Target: probable chorismate pyruvate-lyase from Psychrobacter cryohalolentis.

Target sequence: MISHLSCITNSLPPTELLPWLNIEGSLTALLEVKAGRPLLVERRFEGYRLLSLAQKKQLGIKGAALSHPRLAWVREVYLYGNDELPWVQAQSLFPLSSLKGSARRLQQLKSTPIGYVLFNRSRTLPNQRSIKHTADGWQRQTLYDWHGRSLLISETFLPRFCEKQLDI

Starting nanobody, numbered sequentially along the chain: EVQVVESGGGLVQPGGSLRLSCAASGFDFSSVNYNIGWYRQAPGNQHERVAIIRSSGGTEYPDSVKGRFTISRDNAKNTGYLQMNSLKSEDTAVYYCATYIHLPGGWFRLYWGQGTQVTVSS

In silico complex, binder last:
């Protein structure tokens, strides 16, 4: 049985978390099934920020362009399933150059989980995903190609989620 | 694209042996460190890790298989192996291979196969 300490401190992901780290479609949809209700979204930050060097590398920026300042629209949320503590801490980075036309709706999500906009229930997107053990928990970071636009989404599975039975 | 493919499963009698293979392709494995893990899932149960071999050669096994299962790797072929001896009916499961490719900054990429069935029965 997994403890929440295993989710935080293990040098490899707990076995029961692997399907969640590896799901190709909407994490939001899967979390809502597990919660038995729509997720509650707590908006922690929305606004423009300069991309860090690490974020530029994650977006595929190379060479001399790495020294150039780049702005992105940043959204940081907590996602609540069915209890008092959040299950997931999420950050979305949408480079400024990608915020035109229909993509502007990503700036107007309010309390809507971003997965509702990115995915049509069963649709997947071209992506590349990396995983890291952070101080807050296991994090997946996914670079999505959304209609030719880059979007970087980081999702950290928090201790309360890891205390649940994680069967999908 | 990166692919991980398991093979070597089948039907075996209790006390028998099987050798599973995990072939990875579609990435330049010569330039990175990676770990290979074996996992299993029986119907109605959670996934259980049964072996891990690290790029250092270090291995880990849970008590349920320690002494019976041996993981190894052939880096020239990007292939991992799981030798399973003294098989028991409770070892019946779908066996999955995962490859953990390490990246700078503490990141890794995880590739997980579709599984191979192992059935231990008389």
């Amino acid at each position: 049985m997994i403890s929440h300490l295993s989710c935080i401190t293990n040098s490899l992901p707990p076995t029961e978390l692997l399907p969640w780290l590896n799901i190709e479609g909407s994490l939001t949809a899967l979390l809502e099934v597990k919660a038995g209700r729509p997720l509650l979204v707590e908006r922690r930050f929305e606004g423009y920020r300069l991309l860090s060097l690490a974020q530029k590398k994650q977006l595929g920026i190379k060479g001399a362009a790495l020294s150039h300042p780049r702005l992105a629209w940043v959204r940081e949320v907590y996602l609540y399933g069915n209890d008092e503590l959040p299950w997931v801490q999420a950050q979305s980075l949408f480079p400024l150059s990608s915020l035109k036309g229909s993509a502007r709706r990503l700036q107007q999500l309010k309390s809507t989980p971003i997965g509702y906009v990115l995915f049509n229930r069963s649709r997947t997107l071209p992506n590349q995903r990396s995983i890291k053990h952070t101080a807050d928990g296991w994090q997946r970071q996914t670079l999505y190609d959304w209609h030719g636009r880059s979007l970087l989404i980081s999702e950290t599975f928090l201790p309360r989620f890891c205390e649940k039975q994680l069967d999908i | 694209e990166v692919q991980v493919v398991e093979s070597g499963g089948g039907l075996v009698q209790p006390g028998g042996s099987l050798r599973l293979s995990c072939a990875a392709s579609g990435f330049d494995f010569s330039s990175v460190n990676y770990n290979i893990g074996w996992y299993r899932q029986a119907p109605g149960n959670q996934h259980e890790r049964v072996a891990i071999i690290r790029s250092s050669g270090g291995t880990e096994y849970p008590d349920s298989v320690k002494g019976r299962f041996t993981i190894s790797r052939d880096n020239a072929k990007n292939t991992g192996y799981l030798q399973m001896n003294s098989l028991k009916s409770e070892d019946t499961a779908v066996y999955y291979c995962a490859t953990y490719i390490h990246l700078p900054g503490g990141w890794f990429r995880l590739y997980w196969g579709q599984g191979t069935q192992v059935t231990v029965s008389s």

All structures and binding outcomes here are computed predictions, not experimental measurements.

## Variant 1

The starting design is the first incumbent. Its CDR2 Arg54 grazes target Ser11, and its CDR3 Trp107 lies against target strand residues Ser130, Ile131, Lys132 and Gln141. Is the Arg54Ser + Trp107Glu variant a poorer binder than the incumbent?

Prediction: Yes, a far poorer binder, so the incumbent stays. No reliable binding pose emerges. Trading a broad ring for a charged carboxylate probably removes important packing, although the two substitutions are not tested separately.

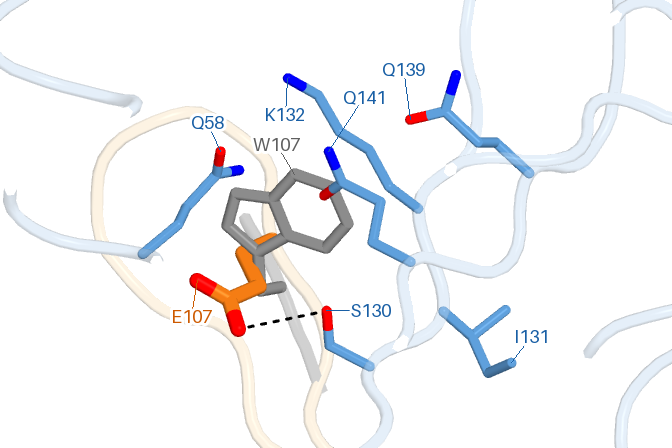
Trp107Glu beside target Gln58, Ser130, Ile131, Lys132, Gln139 and Gln141, with the old side chain gray, the new one orange and target residues blue. Here and below, any dashes link polar atoms that lie close in one sampled model; the text goes by what most predictions agree on, which may be fewer bonds.

## Variant 2

In the binder's CDR3, Leu103 brushes target Ser130, part of the patch Trp107 covers. Does Leu103Tyr + Trp107His sacrifice binding strength?

Prediction: Yes, much strength is sacrificed, and the pair is discarded. The binder cannot be placed with confidence. Histidine may be too small and polar to replace tryptophan, but the bulkier Tyr103 could also interfere.

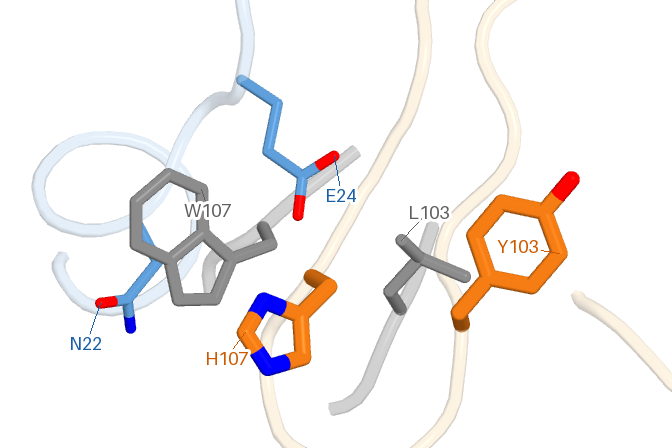
Leu103Tyr + Trp107His, with the old binder overlaid on the new pose and target Asn22 and Glu24 drawn.

## Variant 3

Neither Asn33 in CDR1 nor Ile101 in CDR3 makes lasting contact with the target. Does Asn33Ser + Ile101Val improve binding, or is it a liability?

Prediction: It improves binding, and this variant becomes the incumbent. The new residues also lack steady contacts, so the interface does not explain the gain. Smaller side chains might help the loops settle.

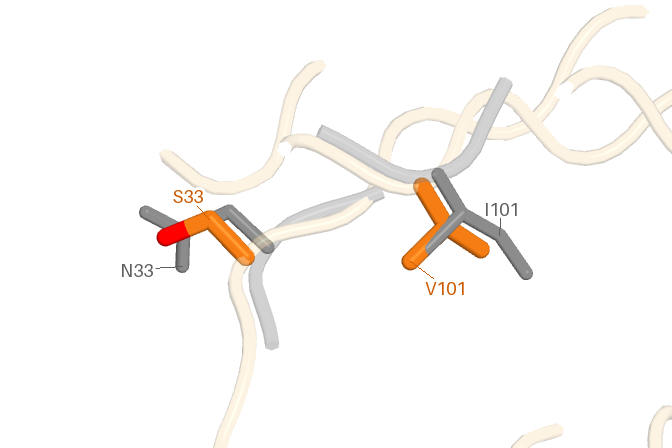
Asn33Ser + Ile101Val, with no target residue near enough to draw.

## Variant 4

CDR3 Phe108 nestles against target Pro13, Ile131 and Trp138, and its backbone hydrogen-bonds to that of Ile131. Good or bad for binding: Phe108Asp?

Prediction: Bad, so Phe108 stays. Aspartate keeps the backbone bond but loses the packing, which suggests that this hydrophobic patch needs a nonpolar partner. Binder Arg109 also loses its contacts with target Gln128 and Ser130. New contacts from binder Arg54 to target Thr9, and from binder Tyr100 to target Pro13, do not compensate.

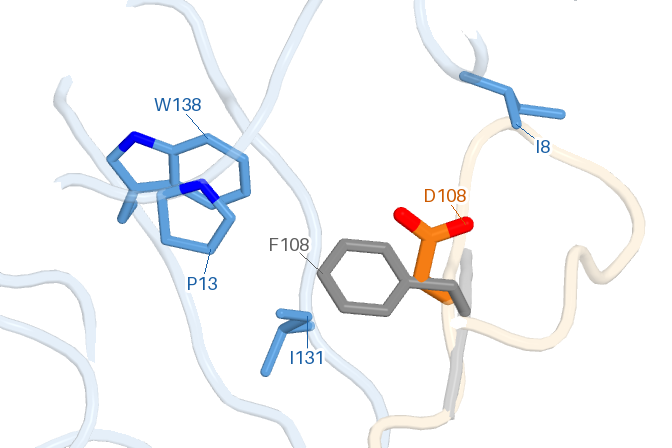
Phe108Asp beside target Ile8, Pro13, Ile131 and Trp138.

## Variant 5

CDR1 residues Asp28 and Ser33 have no stable contact with the target. Is the Asp28Ser + Ser33Asn variant a poorer binder than the incumbent?

Prediction: No, a roughly equivalent binder, and the incumbent stays. Neither new residue engages the target. Elsewhere, binder Gln46 gains contacts with target Glu16 and Gln165, and binder Tyr100 with target Pro13, while binder Arg109 releases target Ser130. Restoring Asn33 at no evident cost hints that Val101 supplies the earlier gain, though Asp28Ser clouds the comparison.

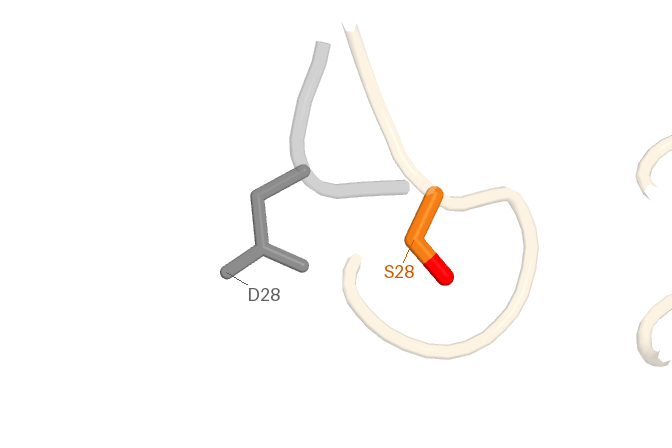
Asp28Ser, with the old binder overlaid on the new pose and no target residue near enough to draw.

## Variant 6

Binder Arg54 lightly touches target Ser11 and Leu12, while CDR3 Tyr100 rests on that same leucine. Does Arg54Tyr + Tyr100Phe sacrifice binding strength?

Prediction: No, strength is roughly preserved, but the pair is not adopted. Tyr54 meets target Leu5, Ile8 and Leu12 and hydrogen-bonds to Thr9, while Phe100 contacts target Leu12, Pro13 and Leu18. Binder Gln46 and Glu60 gain contacts too. However, binder Phe108 loses target Pro13 and binder Arg109 loses target Ser130, so gains and losses may cancel.

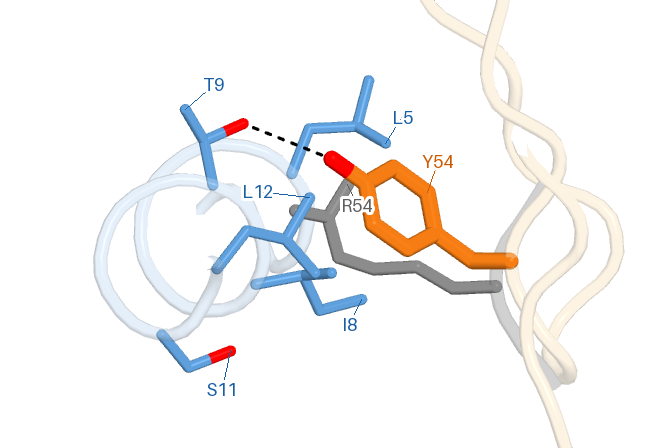
Arg54Tyr beside target Leu5, Ile8, Thr9, Ser11 and Leu12.

## Variant 7

CDR3 Gly106 skims target Ile131 and Lys132, both of which its neighbor Trp107 presses against. Does Gly106Glu + Trp107His improve binding, or is it a liability?

Prediction: It's a severe liability, and the incumbent stays. No dependable pose is found. Trp107His is shared with variant 2, making it a suspect, but replacing a flexible glycine could also strain the loop.

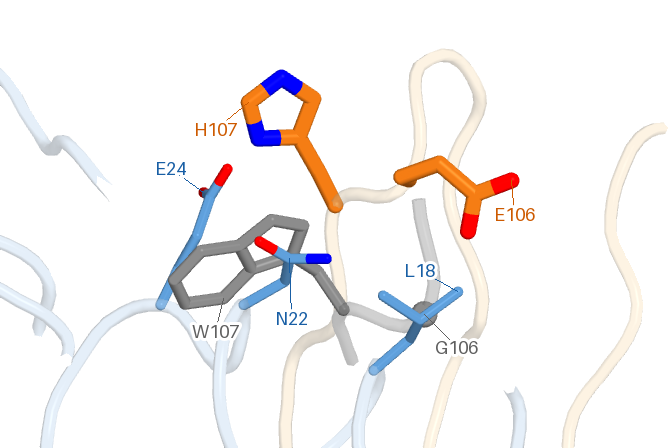
Gly106Glu + Trp107His, with the old binder overlaid on the new pose and target Leu18, Asn22 and Glu24 drawn.

## Variant 8

CDR3 Arg109 lies against target Gln128 and Ser130 and hydrogen-bonds to both. Good or bad for binding: Arg109Leu?

Prediction: Neither good nor bad, and Arg109 is retained. Leucine keeps only the packing against Ser130. The hydrogen bonds apparently add little, perhaps because water satisfies these polar groups about as well.

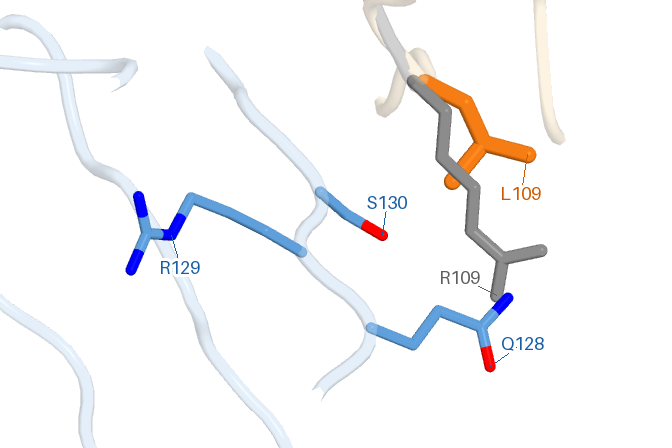
Arg109Leu beside target Gln128, Arg129 and Ser130.

## Variant 9

In CDR3, Val101 has no persistent target contact, and Leu110 leans on target Ile131. Is the Val101Pro + Leu110Ile variant a poorer binder than the incumbent?

Prediction: Yes, a far poorer binder, and it is dropped. Its position on the target becomes uncertain. Proline restricts the backbone and removes a hydrogen-bond donor, which could distort CDR3. Isoleucine branches closer to the backbone than leucine and may also fit less well.

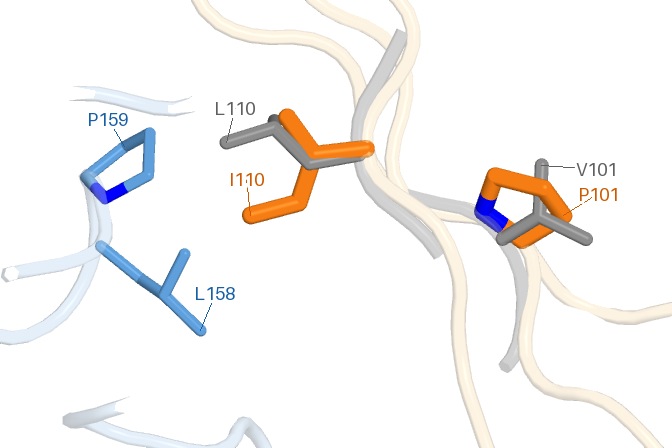
Val101Pro + Leu110Ile, with the old binder overlaid on the new pose and target Leu158 and Pro159 drawn.

## Variant 10

Binder Leu103 makes only glancing contact with target Ser130, as binder Gly106 does with target Ile131 and Lys132. Does Leu103Arg + Gly106Trp sacrifice binding strength?

Prediction: Yes, a great deal is sacrificed, so neither substitution is kept. There is no trustworthy pose even with Trp107 intact. One or both positions may shape the loop in a way that added bulk or charge disrupts.

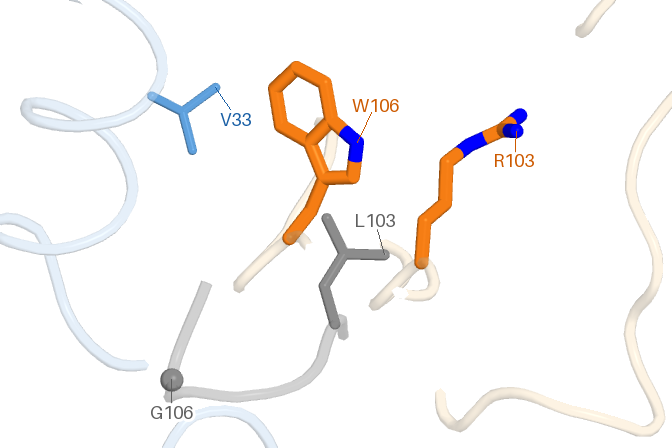
Leu103Arg + Gly106Trp, with the old binder overlaid on the new pose and target Val33 drawn.

## Variant 11

Ser55 in CDR2 and His102 in CDR3 do not consistently reach the target. Does Ser55Ala + His102Tyr improve binding, or is it a liability?

Prediction: It improves binding slightly, giving a new incumbent. Tyr102 just reaches target Leu12, Ala55 makes no steady contact, and binder Arg109 stops packing against target Ser130. The larger ring may help cover the leucine, but neither substitution can be credited alone.

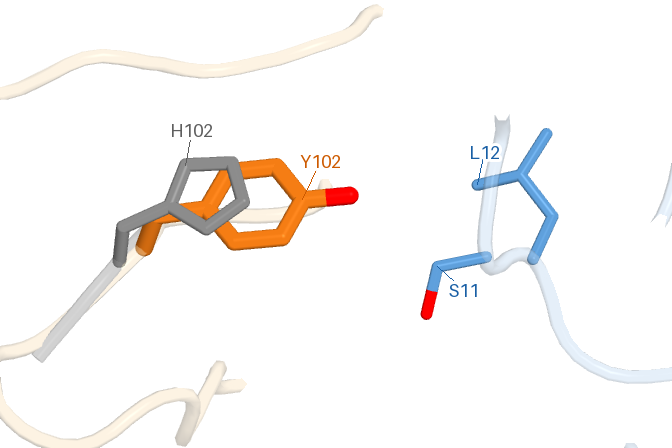
His102Tyr beside target Ser11 and Leu12.

## Variant 12

The backbone of CDR3 Gly105 hydrogen-bonds to target Lys132, part of the strand surface under binder Trp107. Good or bad for binding: Gly105Thr + Trp107Phe?

Prediction: Very bad, and the incumbent stays. No convincing pose remains. Threonine may disfavor a backbone shape that glycine allows, while phenylalanine offers less surface than tryptophan. Either could be responsible.

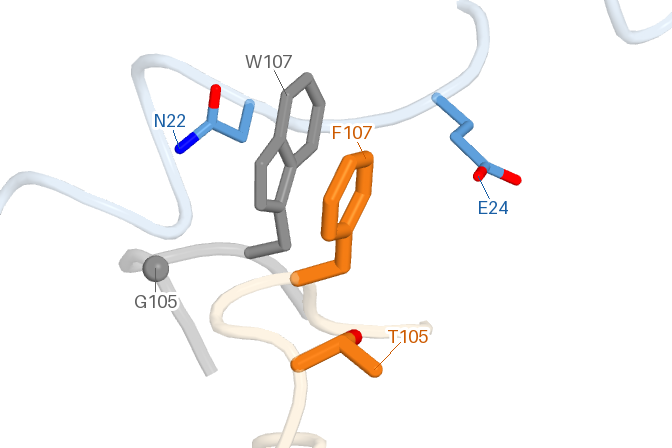
Gly105Thr + Trp107Phe, with the old binder overlaid on the new pose and target Asn22 and Glu24 drawn.

## Variant 13

CDR1 Asn35 makes marginal contact with target Leu12. Is the Asn35Asp variant a poorer binder than the incumbent?

Prediction: No, it is a better binder and becomes the incumbent. Asp35 touches Leu12 just as lightly. The gain belongs to this substitution, which adds negative charge with little change in size, but the contacts do not explain it.

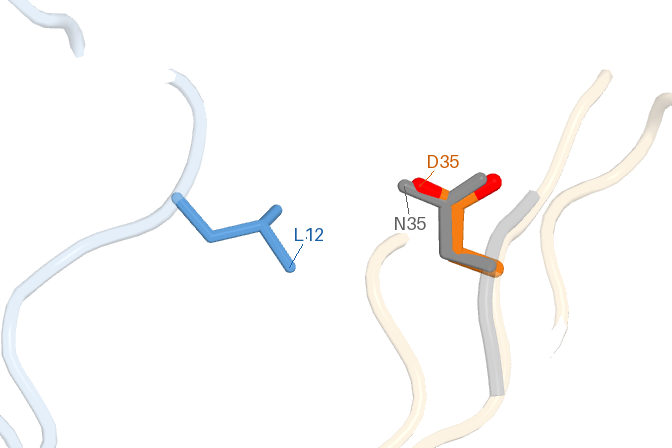
Asn35Asp beside target Leu12.

## Variant 14

Binder Trp107 covers target Ser130, Ile131, Lys132 and Gln141. Binder Arg109 rests against target Gln128 and Ser130, hydrogen-bonding to the former. Does Trp107Lys + Arg109Gln sacrifice binding strength?

Prediction: Yes, the loss is large, and the pair is rejected. The binder has no well-defined placement. Since position 109 tolerates leucine, Trp107Lys is the likelier cause: it would replace a flat ring with a flexible, positive side chain near target Lys132.

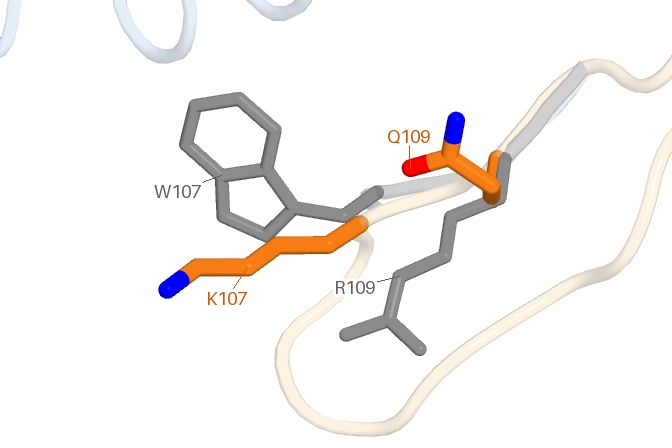
Trp107Lys + Arg109Gln, with the old binder overlaid on the new pose and no target residue near enough to draw.

## Variant 15

The incumbent's Trp107 spans target Ser130, Ile131, Lys132 and Gln141. Does Trp107Thr improve binding, or is it a liability?

Prediction: It's a liability, and Trp107 stays. Threonine reaches only Lys132, probably being too small to span the patch. Binder Gly105 loses its bond to that lysine, and binder Arg109 its packing against target Gln128. Binder Arg54 trades target Leu12 for hydrogen bonds to target Asn10. A pose survives, so the larger losses in the paired Trp107 variants may owe something to the accompanying substitutions or the particular replacements.

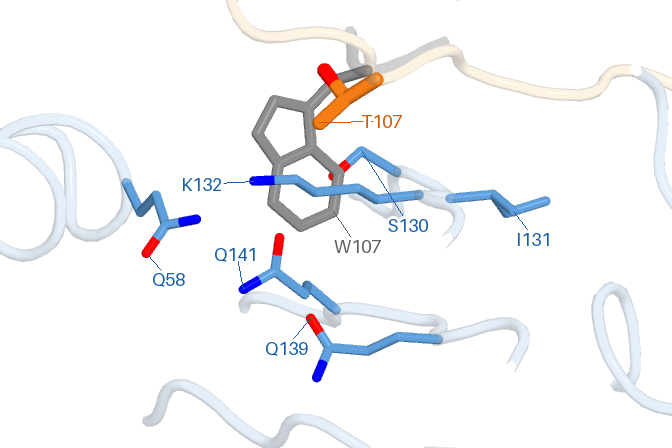
Trp107Thr beside target Gln58, Ser130, Ile131, Lys132, Gln139 and Gln141.

## What the predictions favor

The best design is variant 13, which carries Asn33Ser + Asn35Asp + Ser55Ala + Ile101Val + His102Tyr. It is predicted to bind far better than the starting design, with a confidently modelled interface.

Final sequence: EVQVVESGGGLVQPGGSLRLSCAASGFDFSSVSYDIGWYRQAPGNQHERVAIIRASGGTEYPDSVKGRFTISRDNAKNTGYLQMNSLKSEDTAVYYCATYVYLPGGWFRLYWGQGTQVTVSS

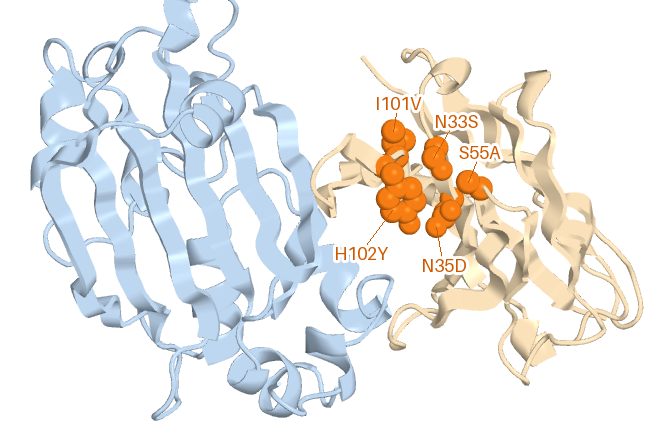
The final complex, with the target pale blue, the binder pale orange and side chains that differ from the start as orange spheres.

The predictions favor a CDR3 that lays large, nonpolar side chains along the target's Ser130 to Lys132 strand. Tryptophan suits binder position 107. Phenylalanine at 108 covers target Pro13, Ile131 and Trp138, with binder Leu110 also meeting Ile131. Backbone hydrogen bonds from Gly105 and Phe108 secure the loop, while position 109 accepts arginine or leucine. Nearby, binder Ile52, Arg54 and Tyr100 surround target Leu12, and the framework aromatics Tyr39 and Trp112 rest on target Leu18.

The predicted gains come from modest substitutions at or beyond the interface's edge, and extra contacts alone guarantee nothing. The predictions disfavor shrinking Trp107 or putting aspartate at 108. On the less certain evidence of paired substitutions, they also favor keeping Leu103, Gly105, Gly106 and Leu110, and avoiding proline at 101.